Editing a nanobody against a bacterial DUF488 domain-containing protein

The starting design is a nanobody that rests all three CDR loops on its target, a bacterial DUF488 domain-containing protein. Every structure and binding effect here is a model's prediction, and none is an experimental finding.

Target sequence: MEVVIKRIYSNADAGDGARVLIDRLWPRGVRKEAAEIDLWLKSAAPSPELRTRWHADPAGHEPEHFAAFAAAYREELSQGEARDAVDQLVQLARNSKRLTLLYASRNETTNHAMVLRDAVLQRAAESGAELFSENLA

Starting design: QVQLVESGGGLVQPGGSLRLSCAASRSISSLAYMGWYRQAPGKERESVASHDSLRGTKYADSVKGRFTISRDNAKNTVYLQMNSLKPEDTAVYYCTTRLGRRSPNSWGQGTQVTVSS

Backbone model:
């Protein structure tokens, strides 16, 4: 079983397995009725407050600034609806050959999807499930 | 797995109302699909009302304007309000959910609704 990240604007592949959008806002230019996703899981996305802070930071992709965002996001994922969302993602990953987390951000190397993928993998390891990631998108 | 328990069925006269409840064993706020099906004796199970997180709410033509699906996320409960009941609505009603759109359905055990004079 694998957990990977992929831009929603990239072509869907049969090998993607369960395809879950993890942005709080619907991506521009994608019609909901035509979307090739299994679930839009808004509760897994960064809170509106955290997203606003992240997007307001012009240096947000620099290592120290991204690390601060990632720490805040991990804290959100440890409790409340966000924790329940991570548990749902673990179940989808267990039931599928692959879980593909979809995001809209243009920065494919520093984004919230990376943080969420690692949170899903960690939660699965704590529950005794074996999950891994083969690549980064 | 989501465990589902239906309640609220019973015997009611034509024109009456019932509200079915479906308690889920986990949060329902983020499920891809929630729905009500029914099965009358000698017939196949059919969709009655559903809510797809992307495609919205749909009703069978035979129940439009009479039945309403709803939910209470705080109680992890899905409802089916059934008004203006007819003898043709007599069936076992089943609640169902999916974690993702192509996930297997989870089903309740069903609750009997009987509309009779």
């Amino acid at each position: 079983m694998e957990v990977v990240i992929k831009r929603i604007y990239s072509n869907a592949d049969a090998g993607d397995g369960a395809r879950v959008l993890i942005d709080r806002l619907w991506p521009r230019g994608v019609r909901k009725e035509a979307a090739e996703i299994d679930l839009w899981l808004k509760s897994a996305a960064p809170s509106p407050e955290l997203r606003t802070r992240w997007h307001a930071d012009p240096a947000g992709h620099e290592p120290e600034h991204f690390a601060a965002f990632a720490a805040a996001y991990r804290e959100e994922l440890s409790q409340g609806e966000a924790r329940d969302a991570v548990d749902q993602l673990v179940q989808l990953a267990r039931n599928s050959k692959r879980l593909t987390l979809l995001y809209a951000s243009r920065n494919e190397t520093t984004n919230h999807a990376m943080v969420l993928r690692d949170a899903v993998l960690q939660r699965a390891a704590e529950s005794g499930a074996e999950l891994f990631s083969e690549n980064l998108a | 797995q989501v465990q589902l328990v239906e309640s609220g069925g019973g015997l009611v006269q034509p024109g009456g109302s019932l509200r079915l409840s479906c308690a889920a064993s986990r949060s329902i706020s983020s499920l891809a699909y929630m729905g009500w099906y029914r099965q009358a004796p000698g017939k196949e199970r059919e969709s009655v009302a559903s809510h797809d997180s992307l495609r919205g709410t749909k009703y069978a033509d035979s129940v439009k304007g009479r039945f309403t699906i709803s939910r209470d996320n705080a109680k992890n409960t899905v409802y089916l309000q059934m008004n203006s009941l007819k003898p043709e609505d007599t069936a076992v009603y089943y609640c169902t959910t999916r974690l993702g759109r192509r996930s297997p359905n989870s089903w309740g055990q069903g609750t009997q609704v009987t509309v009779s004079s």

Numbering is sequential along each chain, with no antibody scheme. In the binder's CDR1, Ser30 hydrogen-bonds to target Ser43 and Gln88. In CDR2, Leu54 lies against target Trp26, Ile37 and Trp40. In CDR3, Leu99 meets target Gln88 and Gln91, Arg101 pairs backbone to backbone with target Asp38, and Arg102 forms a salt bridge with that aspartate. Each edit is made to the binder, starting from the baseline, the best design so far.

1. What does phenylalanine in place of Leu99 do? It is predicted to be strongly deleterious. Leucine rests against target Gln88 and Gln91, whereas the variant cannot be placed with confidence. The rigid ring may fit poorly here.

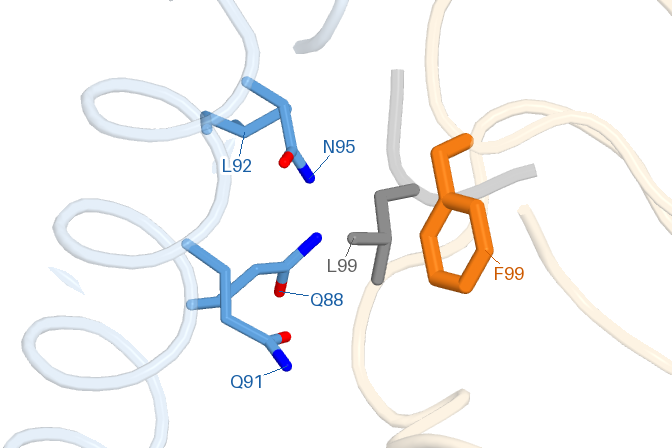
Phenylalanine in place of Leu99 near target Gln88 and Gln91, with the old side chain gray, the new one orange and target residues blue. Here and below, any dashes link polar atoms that lie close in one sampled model; a bond that most other predictions lack is treated as absent in the text.

2. How about arginine in place of Ser30, with leucine in place of Arg55? Predicted affinity falls sharply. Serine hydrogen-bonds to target Ser43 and Gln88, while Arg55 only grazes target Glu33. No reliable pose emerges, and neither edit can be blamed alone.

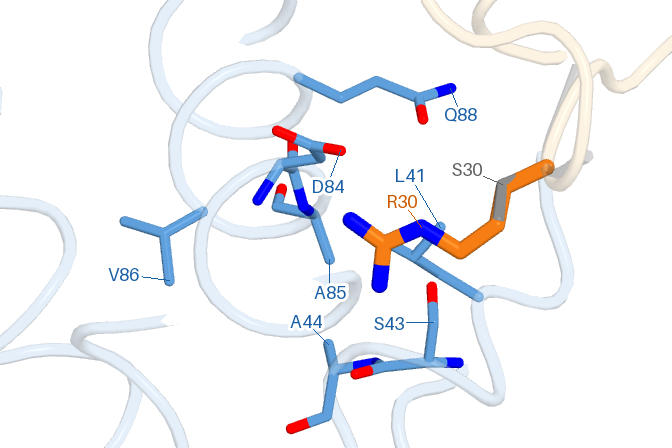
Arginine in place of Ser30, laid onto the earlier pose near target Ser43 and Gln88.

3. What follows from threonine in place of Leu99 and histidine in place of Gly100? The design is much less likely to bind, by the model, and its placement is uncertain. Losing leucine's contacts with target Gln88 and Gln91 could matter, as could adding a ring near target Asp38 and Leu92.

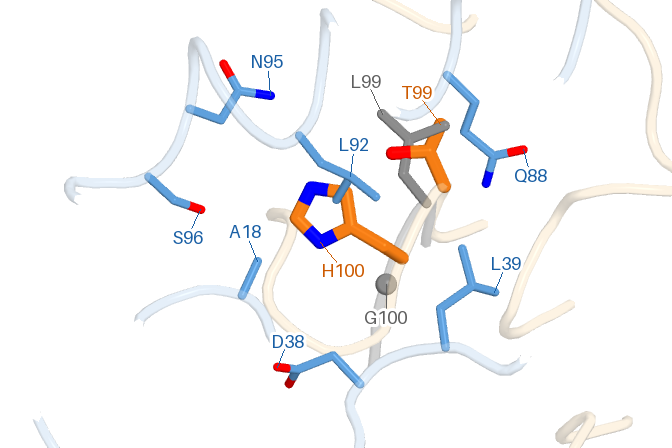
Threonine in place of Leu99 and histidine in place of Gly100, laid onto the earlier pose near target Asp38, Gln88 and Leu92.

4. How does asparagine in place of Ser53 fare? It outperforms in silico and becomes the baseline. Serine has no lasting contact, but the longer amide reaches the backbone of target Trp40 with a hydrogen bond, a plausible source of the gain. Binder Arg55 also acquires one to the backbone of target Lys32.

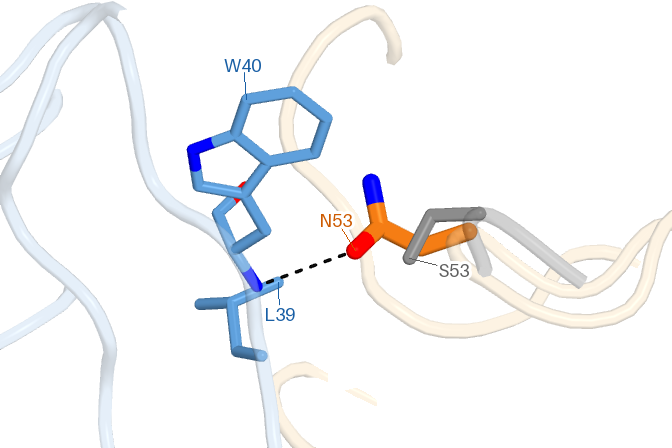
Asparagine in place of Ser53, beside target Leu39 and Trp40.

5. What happens with tryptophan in place of Arg26 and valine in place of Leu54? Predicted affinity rises, and both edits carry forward. Where arginine only brushes the surface, tryptophan lies against target Asp87, Gln88 and Gln91. Valine keeps target Trp26 and Ile37 and trades Trp40 for Lys32. Binder Asn53 now leans on target Trp40, while binder Arg55 loses its new bond. Either edit could account for the gain.

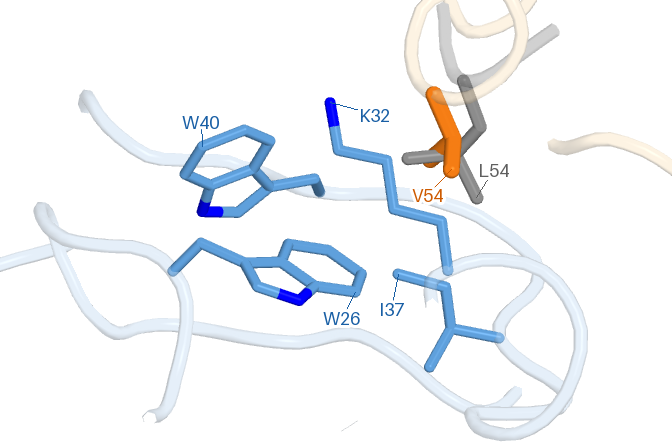
Valine in place of Leu54, among target Trp26, Lys32, Ile37 and Trp40.

6. What is the effect of arginine in place of Ala32? It is predicted to be very harmful. Alanine lightly touches target Asp38 and Leu39, and the variant has no dependable pose. Despite the nearby negative charge, there may be too little room for arginine.

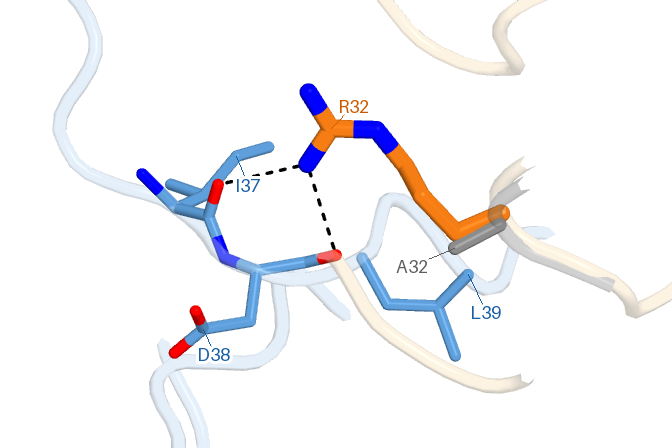
Arginine in place of Ala32, near target Ile37, Asp38 and Leu39.

7. What about leucine in place of Gly100? This edit is predicted to be beneficial and joins the baseline. Glycine scarcely reaches the target, whereas leucine settles against its Asp38, Leu39 and Leu92, probably covering exposed hydrophobic surface. CDR1 contacts shift too: binder Ser29 engages target Ser43, Asp84 and Gln88, while binder Trp26 leaves target Asp87 and Gln88, and binder Ser30 loses one hydrogen bond to that glutamine.

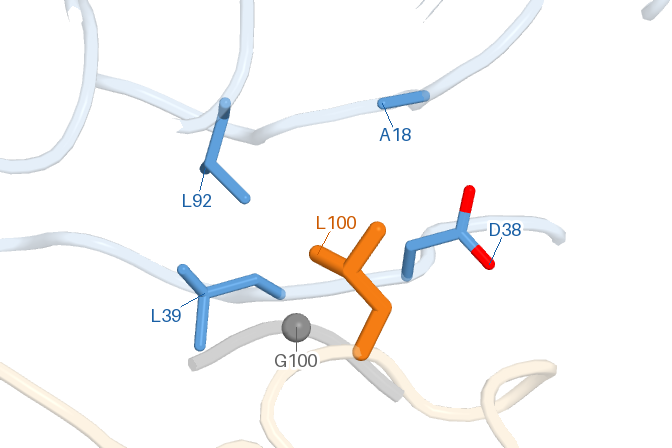
Leucine in place of Gly100, with target Ala18, Asp38, Leu39 and Leu92.

8. How does valine in place of Ser30 compare? It underperforms badly in silico. Valine touches target Gln88 but lacks serine's backbone hydrogen bond to it. Neighbouring binder Ser29 loses target Ser43 and Asp84, and swaps its backbone bond to Gln88 for another hydrogen bond. Although new contacts appear elsewhere, the bulkier side chain seems to unseat the loop.

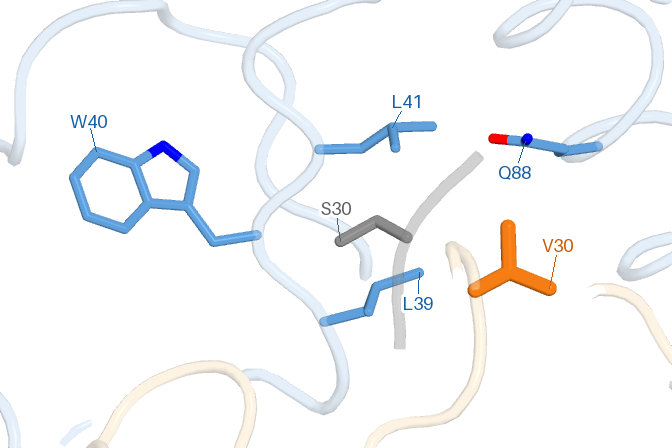
Valine in place of Ser30, near target Leu41 and Gln88.

9. What comes of lysine in place of Arg55 and glycine in place of Arg102? Predicted affinity falls. Lysine loses the hydrogen bond that Arg55 now makes to the backbone of target Glu33. Glycine gives up the salt bridge with target Asp38 and a bond to the backbone of target Gly17. Either loss may be responsible.

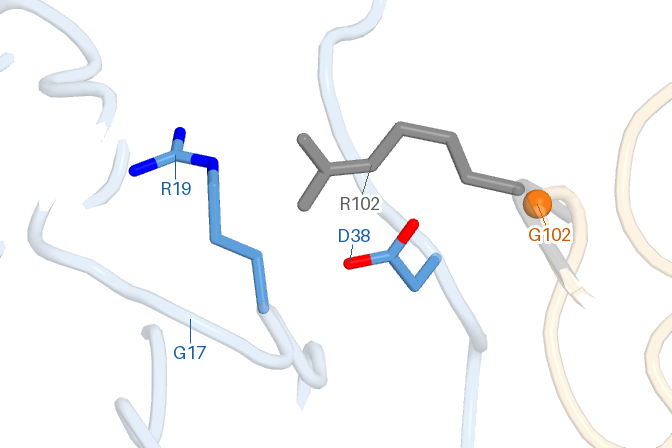
Glycine in place of Arg102, near target Gly17, Arg19 and Asp38.

10. What do arginine in place of binder Trp26 and isoleucine in place of Val54 do? Together they are predicted to be helpful, and both are kept. Neither the outgoing tryptophan nor the restored arginine holds a steady contact. Isoleucine retains target Trp26, Lys32 and Ile37 and adds Trp40. Fuller packing is a likely explanation, though the edits are not separated, and binder Ser29 loses its bond to target Ser43.

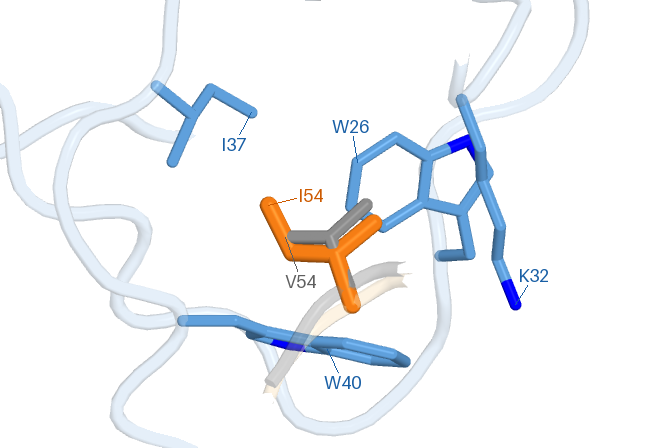
Isoleucine in place of Val54, among target Trp26, Lys32, Ile37 and Trp40.

11. How does the design respond to glutamate in place of Leu99? By the model, it is less likely to bind. Leucine by now only skims target Leu39, and glutamate makes similarly faint contact there and at Leu92. Binder Ser30 gains a bond to target Gln88, but binder Ser29 loses target Asp84 and Gln88, so the cost may be indirect.

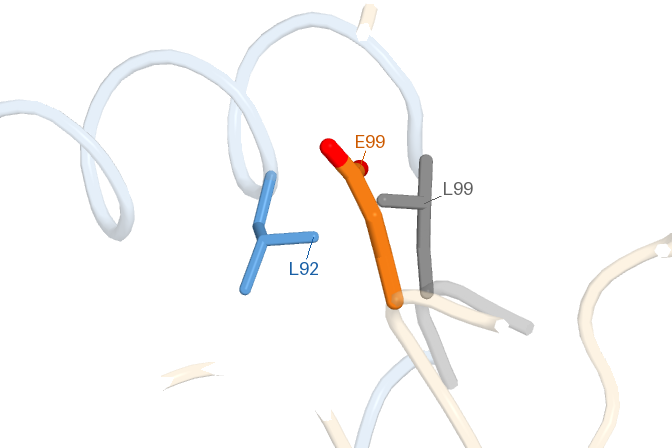
Glutamate in place of Leu99, beside target Leu92.

12. What about isoleucine in place of Leu99, with tryptophan in place of Arg101? The pair is predicted to be deleterious. Isoleucine, like leucine, makes only glancing contact. Tryptophan preserves the backbone pairing with target Asp38 but lacks arginine's hydrogen bond to the backbone of target Ile37, and binder Arg55 loses its bond to target Glu33. These polar losses may explain the result.

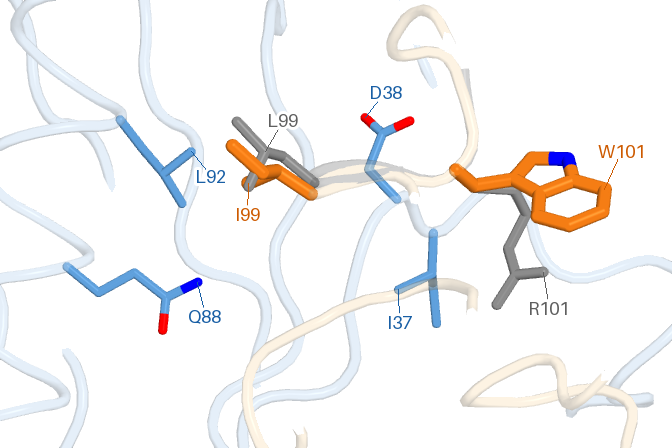
Tryptophan in place of Arg101 and isoleucine in place of Leu99, with target Ile37, Asp38, Gln88 and Leu92.

13. What does serine in place of Arg101 bring? Predicted affinity falls steeply. Serine keeps the pairing with target Asp38 and adds a bond to its backbone, but the bond to target Ile37 disappears. Binder Ser29 also lets go of target Asp84 and Gln88, suggesting that arginine helps position the wider interface.

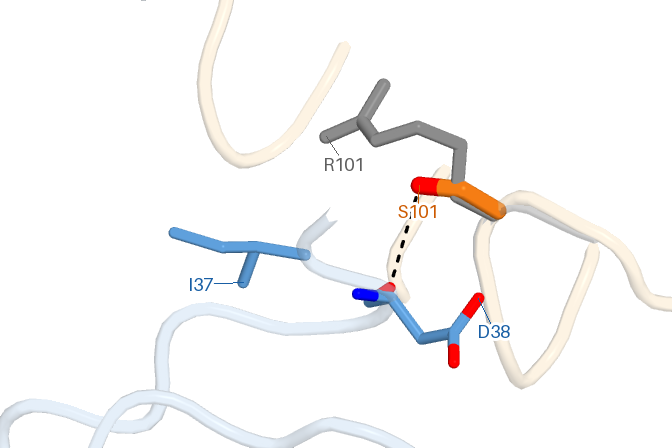
Serine in place of Arg101, beside target Ile37 and Asp38.

14. How do valine in place of Asn53 and tyrosine in place of Arg102 fare? They are predicted to be severely harmful, and no trustworthy pose results. Valine has no amide to offer the backbone of target Trp40, and tyrosine has no charge to pair with target Asp38. Either could be decisive.

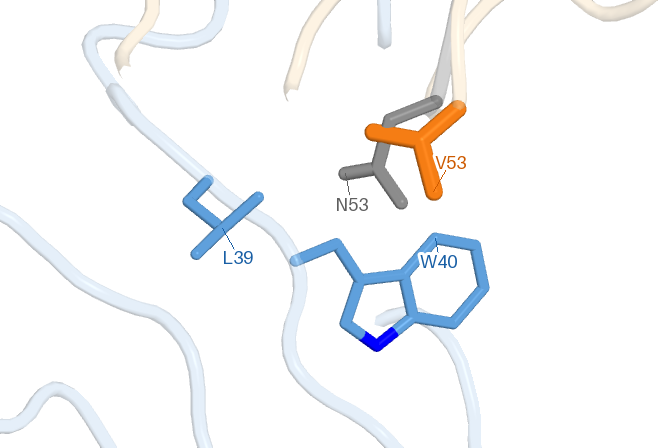
Valine in place of Asn53, laid onto the earlier pose beside target Leu39 and Trp40.

15. What follows from histidine in place of Ser30 and tyrosine in place of Arg101? The design underperforms in silico by a wide margin. Histidine keeps the backbone bond to target Gln88 and adds packing there and at target Leu41. However, tyrosine lacks the bond to target Ile37, and binder Ser29 loses target Asp84 and Gln88, which may outweigh that packing.

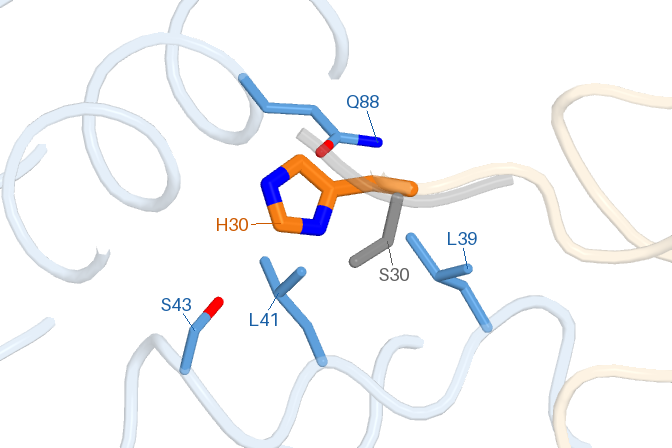
Histidine in place of Ser30, near target Leu41, Ser43 and Gln88.

16. What happens with phenylalanine in place of Leu100? The model makes binding far less likely. The ring still meets target Asp38 and Leu92 but misses Leu39, and binder Ser29 again comes away from target Asp84 and Gln88. Shape appears to matter here as well as hydrophobicity.

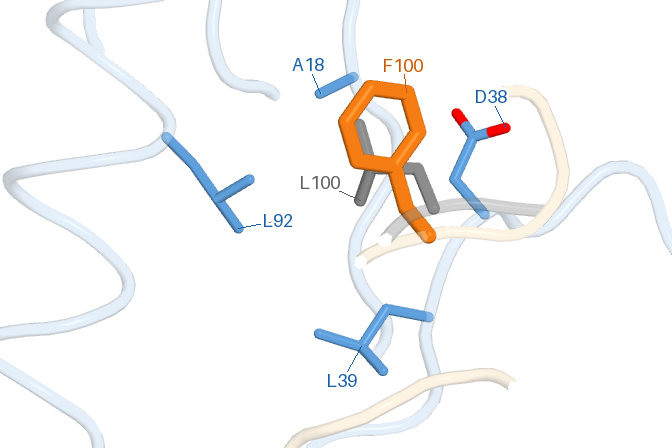
Phenylalanine in place of Leu100, with target Asp38, Leu39 and Leu92.

17. How about valine in place of Ile54 and isoleucine in place of Arg101? This combination is predicted to be highly deleterious. The shorter valine loses target Trp40, position 101 loses its bond to target Ile37, and binder Ser29 loses target Asp84 and Gln88. A new bond from binder Arg55 to the backbone of target Ala35 apparently cannot compensate.

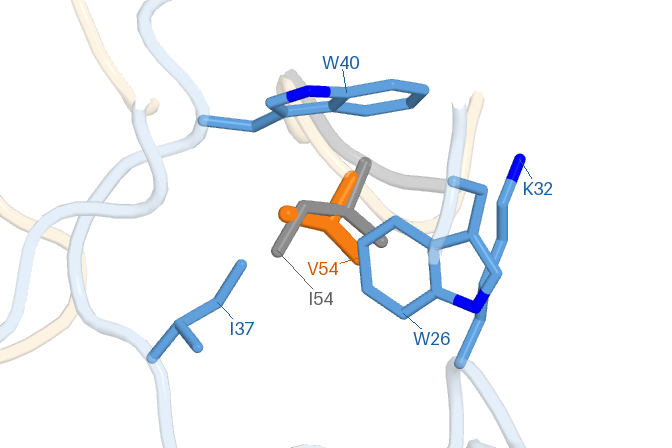
Valine in place of Ile54, among target Trp26, Lys32, Ile37 and Trp40.

18. What comes of valine in place of Ile28 and aspartate in place of Ser29? Predicted affinity rises, and both edits are kept. Valine sits against target Gln88, which isoleucine only grazes. Aspartate retains target Asp84 and the backbone bond to Gln88, hydrogen-bonds to Ser43, and adds contacts with Leu41, Glu81 and Ala85. Binder Leu99 also settles onto target Leu92. The closer fit presumably outweighs repulsion between the aspartate and target Glu81.

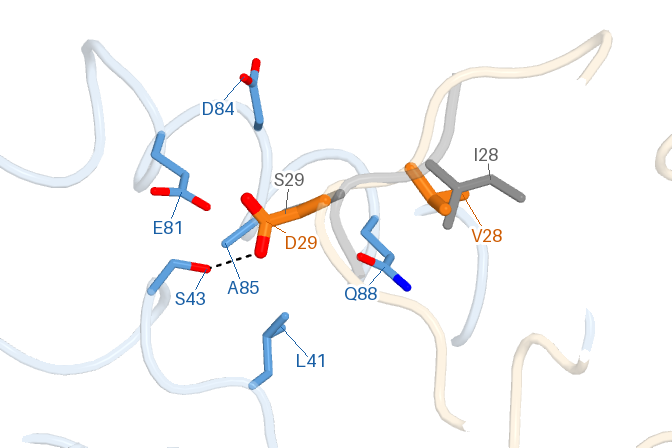
Aspartate in place of Ser29 and valine in place of Ile28, with target Leu41, Ser43, Glu81, Asp84, Ala85 and Gln88.

Design 18 is the best overall. It far outperforms the start in silico, and its interface is predicted with confidence.

Final design: QVQLVESGGGLVQPGGSLRLSCAASRSVDSLAYMGWYRQAPGKERESVASHDNIRGTKYADSVKGRFTISRDNAKNTVYLQMNSLKPEDTAVYYCTTRLLRRSPNSWGQGTQVTVSS

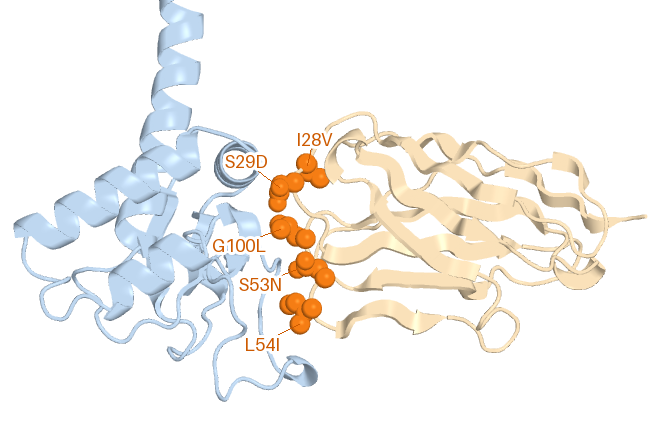
The final complex, with the target pale blue, the binder pale orange and side chains that differ from the start as orange spheres.

Against this target, the predictions favor aliphatic side chains at two binder positions: isoleucine at 54, against target Trp26, Ile37 and Trp40, and leucine at 100, against target Leu39 and Leu92. Around these they favor polar partners: binder Asn53 for the backbone of target Trp40, and arginines at 55, 101 and 102 for target Glu33, Asp38 and Gly17. In CDR1, they favor Val28, Asp29 and a small serine at 30, seated together by target Ser43 and Gln88. Several of these preferences rest only on paired edits.

The predictions argue against larger side chains at binder positions 30 and 32, rings at 100, replacing Leu99, and giving up the CDR3 arginines. They also disfavor edits, even in another loop, that draw binder position 29 away from target Asp84 and Gln88.